The target is ocnus, a Janus/ocnus family protein from Diptera.

Target sequence: MVDAKLDALETVNIDEGRFKYILIKVYGKEQTDGTEPSKLIVRGFTRSGFHSDIYDEVTELLQPLGLDSECLGGGKIEHRPDLKHIRIFSYSQGFGKADHYEARKLLLTKYPDYKIEVSDSDAY

Starting nanobody, numbered sequentially rather than by an antibody scheme: QVQLQESGGGLVQAGGSLRLSCAASGRTLRLDTMGWFRQAPGKEREFVATIRRRGGGTYYTDSVKGRFTISRDNAKNTVYLQMNSLKPDDTAVYYCAASSGLRLDLTDGESRIYWGQGTQVTVSS

Here is the predicted structure of the unmutated complex.
């Protein structure tokens, strides 16, 4: 077990509907062999007005766990569970554009039967 | 709910030095970018320097390179500006700024920017 707190962290936590999302790299405790374990997670909530609101909420949860983090960019998600469909698009000006294909890969771990579409446009 | 408090301003002769400090308090956030802006009378506020939390990357406006050094203490959520070889043109109110985002120049749709109240720096000839 590399890092129990890191391993227990949800890979994907998103709302239903249309909202801003971010891709976050979370770092665990450095191991005895000198490696620093890490995990990518996806977060997005309809309540968040800014991409930074998402990050602030997540980092407040990570702080008591002792887990460092880095936002790797953002975008938007349209999550239609009635259609088993997710669309990933757009970007964050403040954090940059996330790798939407990496986000899709992570989302498929929670929604393996969904159609997950990337709209690789630079439109906001 | 995040408050920034600057200190260390004052009156100094040209060629002198000052060290500004800015501490963040209130809601404890991971303020990934902190920095300094300044505003001279009758002029627009201008960027001075920024520093990142992770990796410690710094960026300076051209007019202060080699004279000013930005640093931070992440445990205290405090940013510093060491100002050496001060010139009368450095006279301004210096404002601390911080964000959990990567940019301090965006306010709509991306990142919240927190601002201090400012500290006066006056450089006499």
């Amino acid at each position: 077990m590399v890092d129990a707190k890191l391993d227990a962290l949800e890979t994907v936590n998103i709302d239903e509907g249309r909202f801003k999302y971010i891709l976050i790299k979370v770092y665990g405790k450095e191991q005895t062999d000198g490696t620093e374990p890490s995990k990518l997670i996806v977060r997005g909530f309809t309540r968040s007005g800014f991409h930074s609101d998402i990050y602030d909420e997540v980092t407040e949860l990570l702080q008591p766990l002792g887990l460092d983090s880095e936002c790797l960019g953002g975008g938007k998600i349209e999550h239609r569970p009635d259609l088993k469909h997710i669309r990933i698009f757009s970007y964050s000006q403040g954090f940059g554009k996330a790798d939407h294909y990496e986000a899709r890969k992570l989302l498929l771990t929670k929604y393996p039967d969904y159609k997950i579409e990337v709209s690789d446009s630079d439109a906001y | 709910q995040v408050q920034l408090q600057e200190s260390g301003g004052g009156l100094v002769q040209a060629g002198g030095s000052l060290r500004l400090s800015c501490a963040a308090s209130g809601r404890t956030l991971r303020l990934d970018t902190m920095g300094w802006f300044r505003q001279a009378p009758g002029k627009e506020r201008e960027f001075v320097a920024t520093i990142r939390r992770r990796g410690g990357g710094t960026y300076y406006t051209d007019s202060v390179k080699g004279r000013f050094t930005i640093s931070r203490d992440n445990a205290k959520n405090t940013v510093y500006l060491q100002m050496n070889s001060l010139k009368p043109d450095d006279t301004a109110v210096y404002y601390c700024a911080a964000s959990s985002g990567l940019r301090l120049d965006l306010t709509d749709g991306e990142s919240r920017i927190y601002w201090g109240q400012g500290t006066q720096v006056t450089v006499s000839s």

All structures and binding changes here are computed predictions, not laboratory measurements.

## Variant 1: L29A and R30K

In the binder's CDR1, L29 rests against target D56 and E60. Neighbouring R30 touches target T59, forms a salt bridge with D68, and hydrogen-bonds to S69 and the L67 backbone. Replacing both is expected to hurt. The variant has no reliable pose, but lysine may be unable to reproduce arginine's spread of hydrogen bonds.

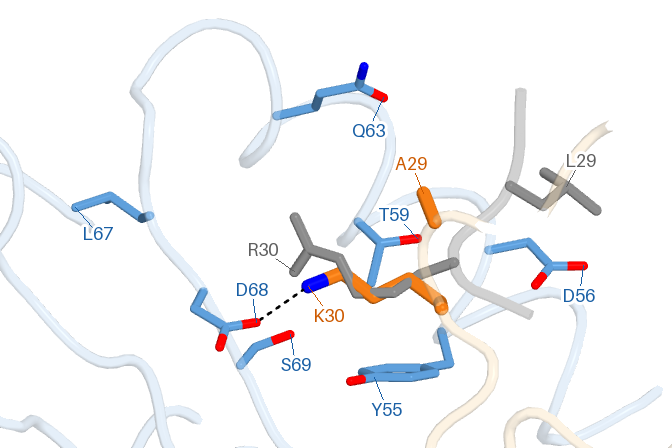
R30K and L29A near target D56, T59 and D68, with old side chains gray, new ones orange and target residues blue. Only one of the repeated predictions is pictured each time, with dashes for its possible hydrogen bonds; the description keeps to bonds found in a majority of the models.

## Variant 2: L29A and E110T

L29A now accompanies a replacement of CDR3 residue E110, which lies against target Q93 and Y124 and hydrogen-bonds to the latter. This variant is predicted to bind far more weakly than the incumbent. Its contacts are uncertain, though threonine plausibly lacks glutamate's reach.

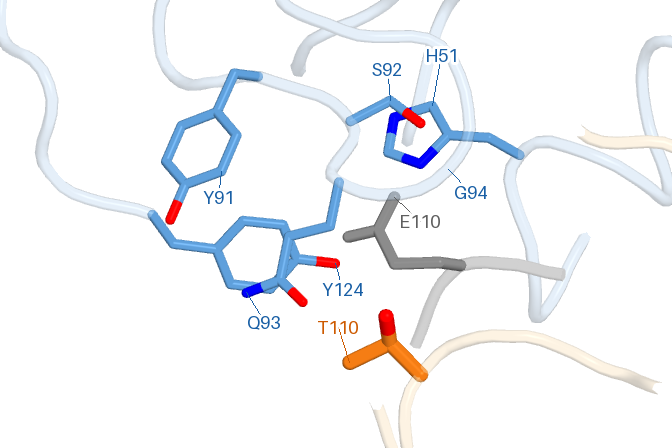
E110T overlaid on the incumbent's pose, near target Q93 and Y124.

## Variant 3: S100N and E110Y

Binder S100 hydrogen-bonds to D56 on a target helix, while binder E110 meets target Q93 and Y124. The pair of replacements is expected to hurt badly. No dependable pose emerges; either larger side chain could crowd its site.

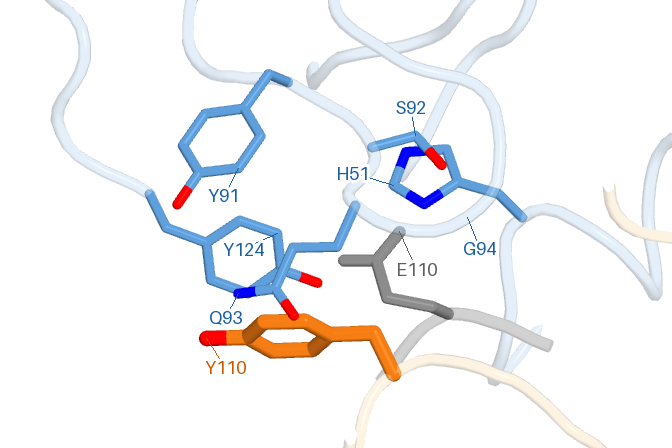
E110Y overlaid on the incumbent's pose, near target H51, Q93 and Y124.

## Variant 4: R30E and R112Y

Two binder arginines change: R30, paired with target D68, and R112, which lies on target F50, pairs with D53 and bonds through its backbone to S52. Predicted binding is much weaker. The geometry is unresolved, but losing two positive charges and adding a negative one probably suits this acidic surface poorly.

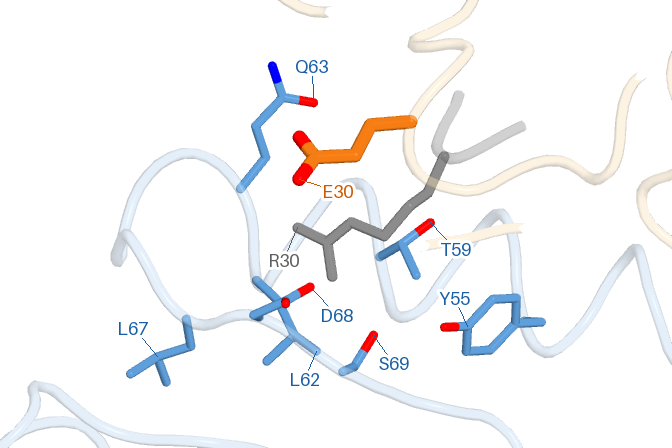
R30E overlaid on the incumbent's pose, near target T59, D68 and S69.

## Variant 5: S100T and L102G

In CDR3, S100 bonds to target D56, and L102 covers target F95 while sharing a backbone hydrogen bond with G94. Together the replacements are expected to hurt. New contacts cannot be assigned, but glycine may give up hydrophobic packing and loosen the loop, and threonine's branch may also matter.

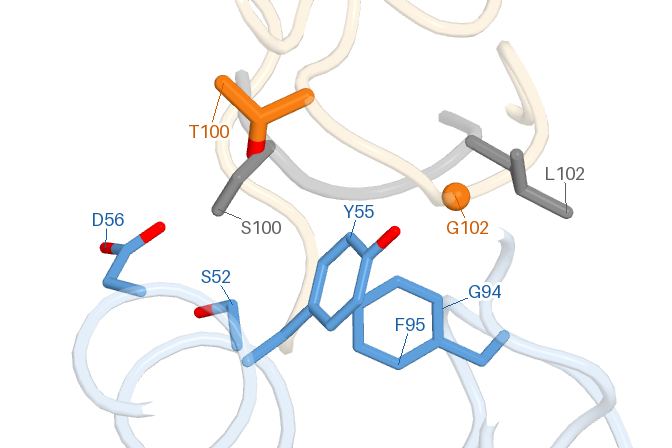
S100T and L102G near target D56, G94 and F95.

## Variant 6: T28P and R112Y

Binder T28 only grazes target E60 and Q63, whereas binder R112 engages target F50, S52 and D53. The variant is predicted to bind far more weakly, and its placement is unclear. Both variants containing R112Y fare badly, suggesting that the salt bridge matters, although proline could also distort CDR1.

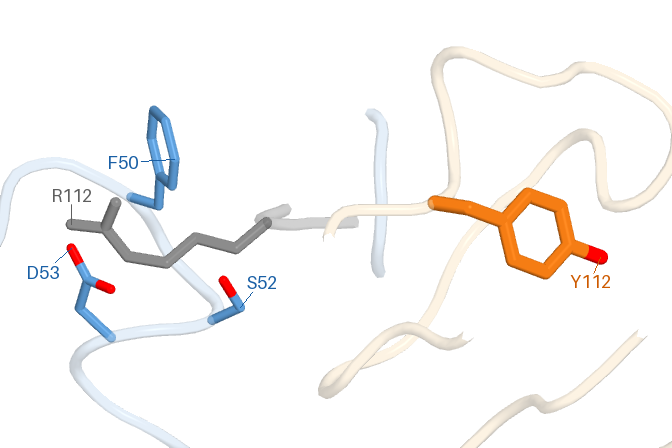
R112Y overlaid on the incumbent's pose, near target F50, S52 and D53.

## Variant 7: G101R and Y114F

Both CDR3 residues make only light contact, G101 with target G94 and F95, and Y114 with target D56. Replacing them is expected to hurt greatly. Those contacts do not explain the loss, and no trustworthy pose is available. The loop may need glycine's small size or backbone freedom.

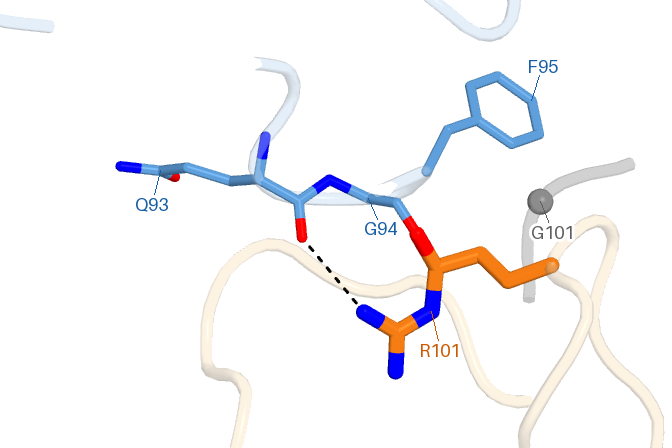
G101R near target Q93, G94 and F95.

## Variant 8: R27K and L102R

Binder R27 forms a salt bridge with target E60, and binder L102 sits against target G94 and F95. The prediction is weaker binding, with no settled pose. Lysine keeps the charge but shortens the reach, and arginine may be a poorer partner for the aromatic ring; either could be responsible.

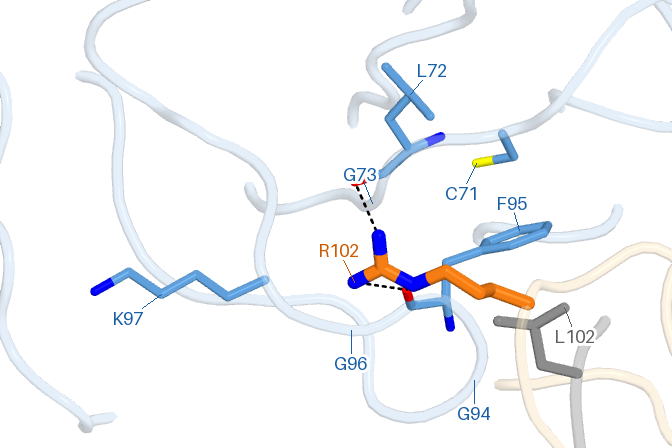
L102R near target G94, F95 and K97.

## Variant 9: R30K

Only binder R30 changes, the residue contacting target T59, L67, D68 and S69. On its own, R30K is expected to hurt. The lysine's contacts are uncertain, but charge alone appears insufficient in this setting, perhaps because arginine can bond to several partners at once.

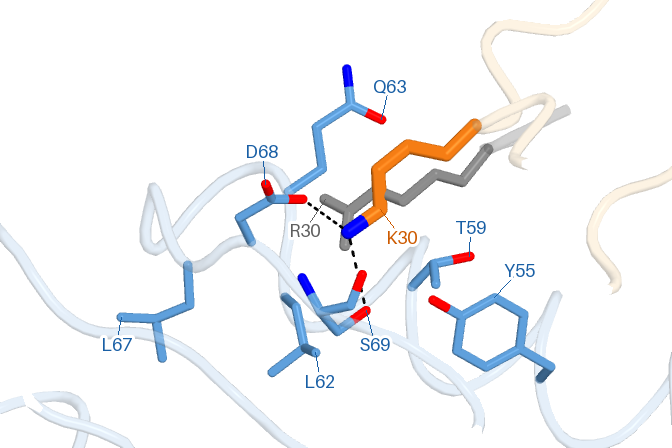
R30K near target T59, L67, D68 and S69.

## Variant 10: E110T

Binder E110, the partner of target Q93 and Y124, is replaced alone. The variant is predicted to bind much more weakly, so E110T could account for variant 2 without any contribution from L29A. With no clear pose, lost length and lost charge both remain possible causes.

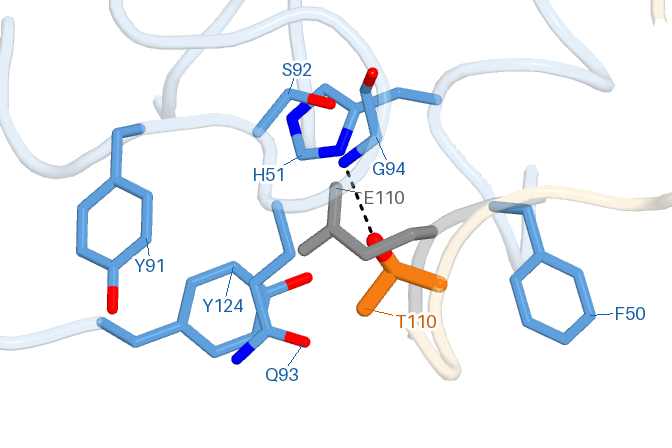
E110T near target H51, Q93 and Y124.

## Variant 11: L29I and E110K

Binder L29, against target D56 and E60, becomes its isomer, while binder E110, beside target Q93 and Y124, reverses charge. This combination is expected to hurt severely. Its contacts are unresolved, but every variant replacing E110 has lost heavily, which points toward a need for the carboxylate. The starting design remains the incumbent.

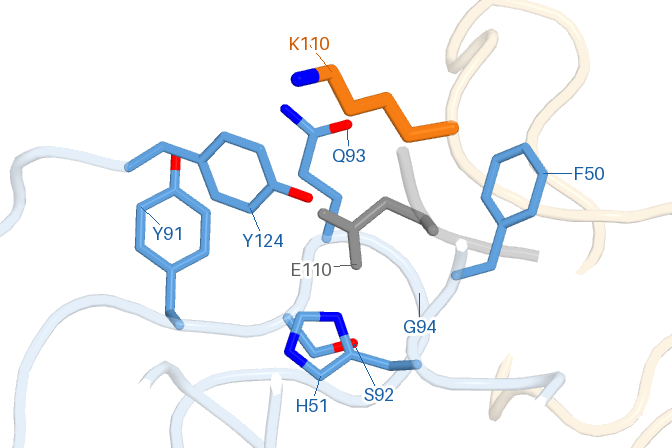
E110K near target H51, Q93 and Y124.

## Variant 12: L29A and D32Q

L29A trims the binder side chain lying on target D56 and E60, and D32Q lengthens a CDR1 residue that only skims target Y55. The variant is predicted to bind more tightly and becomes the incumbent.

Binder Q32 packs against target Y55 and C71 and hydrogen-bonds to the C71 backbone, while binder A29 just brushes target Y55 and T59. Binder R30 trades its bonds to target L67, D68 and S69 for salt bridges with D56 and E60. A longer, neutral amide probably reaches the target strand better than aspartate and removes a repelling charge. Alanine may leave room for the arginine to move, but neither replacement is tested alone.

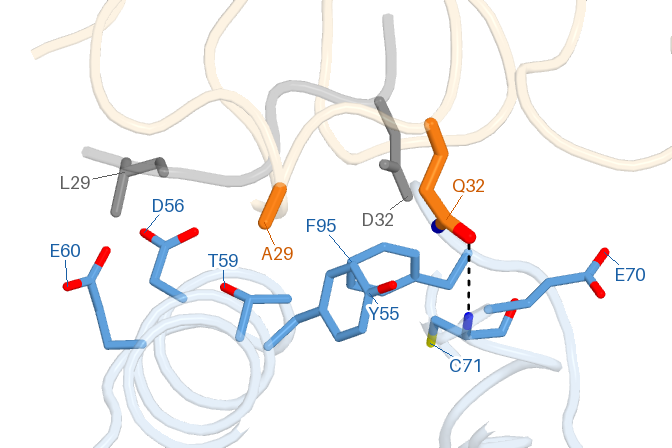
D32Q and L29A near target Y55, T59 and C71.

## Variant 13: S100W and L102N

In the incumbent, S100 and L102 both lean on target F95, and L102 retains its backbone bond to target G94. Replacing the two is expected to hurt sharply. The pose is indeterminate; tryptophan may be too bulky here, and asparagine too polar for the ring.

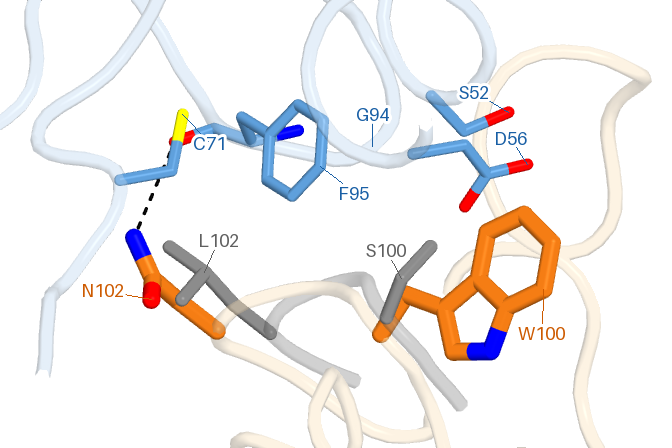
S100W and L102N near target D56, G94 and F95.

## Variant 14: G109Y

G109 in CDR3 has only glancing contact with target F50. Tyrosine here is expected to help, and it is carried forward.

The new ring only brushes target F50 and Q93, so direct packing explains little. Binder E110 gains a hydrogen bond to the target Q93 backbone, while binder R52 loses a salt bridge with target E70. Replacing a flexible glycine may steady the loop.

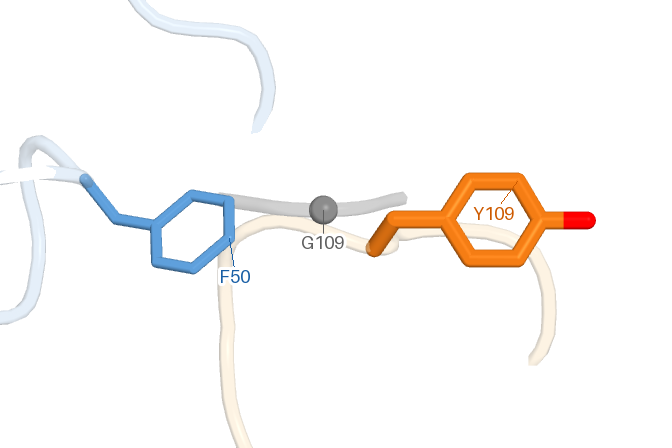
G109Y near target F50.

## Variant 15: R30K and S111M

Binder R30 now pairs with target D56 and E60, and S111 in CDR3 scarcely reaches target S52 and G94. With both replaced, the nanobody is predicted to bind more tightly, making this variant the incumbent.

Binder M111 packs against target S52, G94 and F95. Binder K30 keeps the salt bridge to target D56 and lies along Y55 and T59, while binder E110 loses its packing and hydrogen bond with target Q93. Methionine's added nonpolar contact is a plausible source of the gain. R30K was unfavourable in variants 1 and 9, so either lysine suits the rearranged site or methionine outweighs its cost.

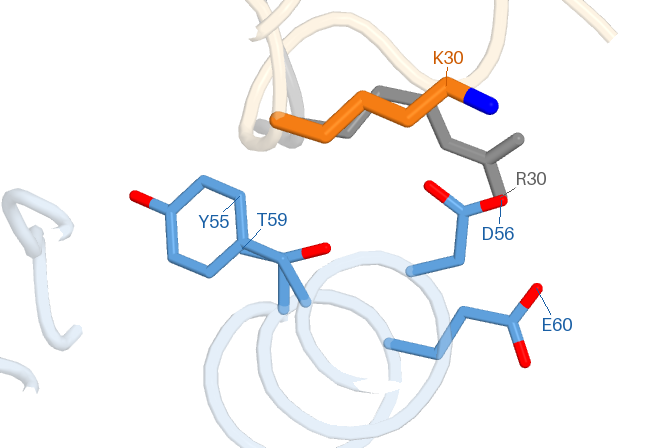
R30K near target Y55, D56, T59 and E60.

## Variant 16: Q32N and Y109G

Q32N shortens the binder side chain that meets target Y55 and C71, and Y109G removes a ring lightly touching target Q93. Binding is predicted to be far weaker, and the incumbent stays. No pose is reliable, but asparagine may fall short of the target backbone, while glycine probably undoes the benefit seen in variant 14.

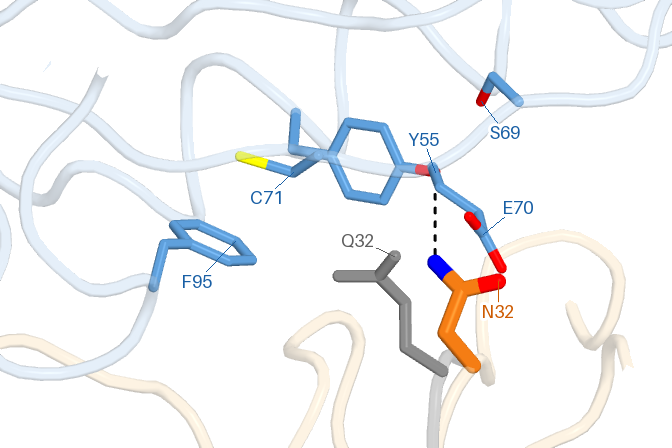
Q32N near target Y55, E70 and C71.

## What the target wants

The best design is variant 15, carrying L29A, R30K, D32Q, G109Y and S111M. It has a confidently modelled interface and is predicted to bind far more tightly than the starting nanobody.

Final sequence: QVQLQESGGGLVQAGGSLRLSCAASGRTAKLQTMGWFRQAPGKEREFVATIRRRGGGTYYTDSVKGRFTISRDNAKNTVYLQMNSLKPDDTAVYYCAASSGLRLDLTDYEMRIYWGQGTQVTVSS

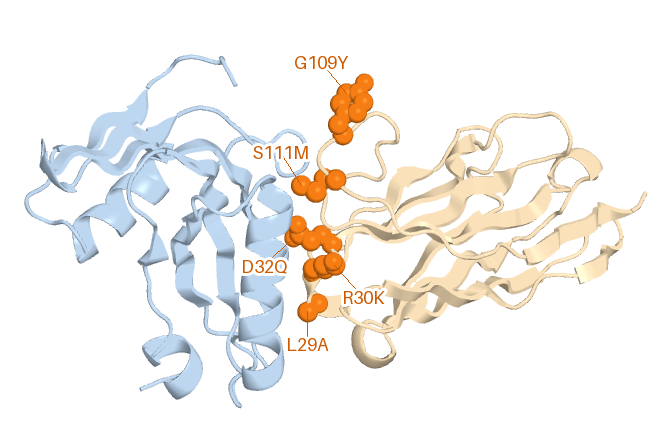
The final complex, with the target pale blue, the binder pale orange and side chains that differ from the start as orange spheres.

The predictions favour positive side chains opposite the target's acidic helix and strand residues. In CDR1, R27 pairs with target E60 and K30 with target D56. In CDR2, R53 and R54 both pair with target D68, and R54 also with target E36, although neither arginine was varied. Glutamine at binder position 32, alongside alanine at 29, provides a neutral link to target Y55 and C71.

In CDR3, they favour nonpolar side chains, L102 and M111, around target G94 and F95, with small residues at binder positions 100 and 101 and tyrosine over glycine at 109. Binder D108 bonds to the target G94 backbone. Binder E110 appears worth keeping, though it ends up against target F50, H51 and S52 and was replaced only in its original setting.

The predictions argue against shortening E110 and, less directly because the replacements came in pairs, against an acid at binder position 30, a shorter amide at 32, bulk at 100 or 101, glycine or polar residues at 102, and tyrosine at 112. A replacement that loses once, as R30K does, can still belong in a better design after its surroundings change.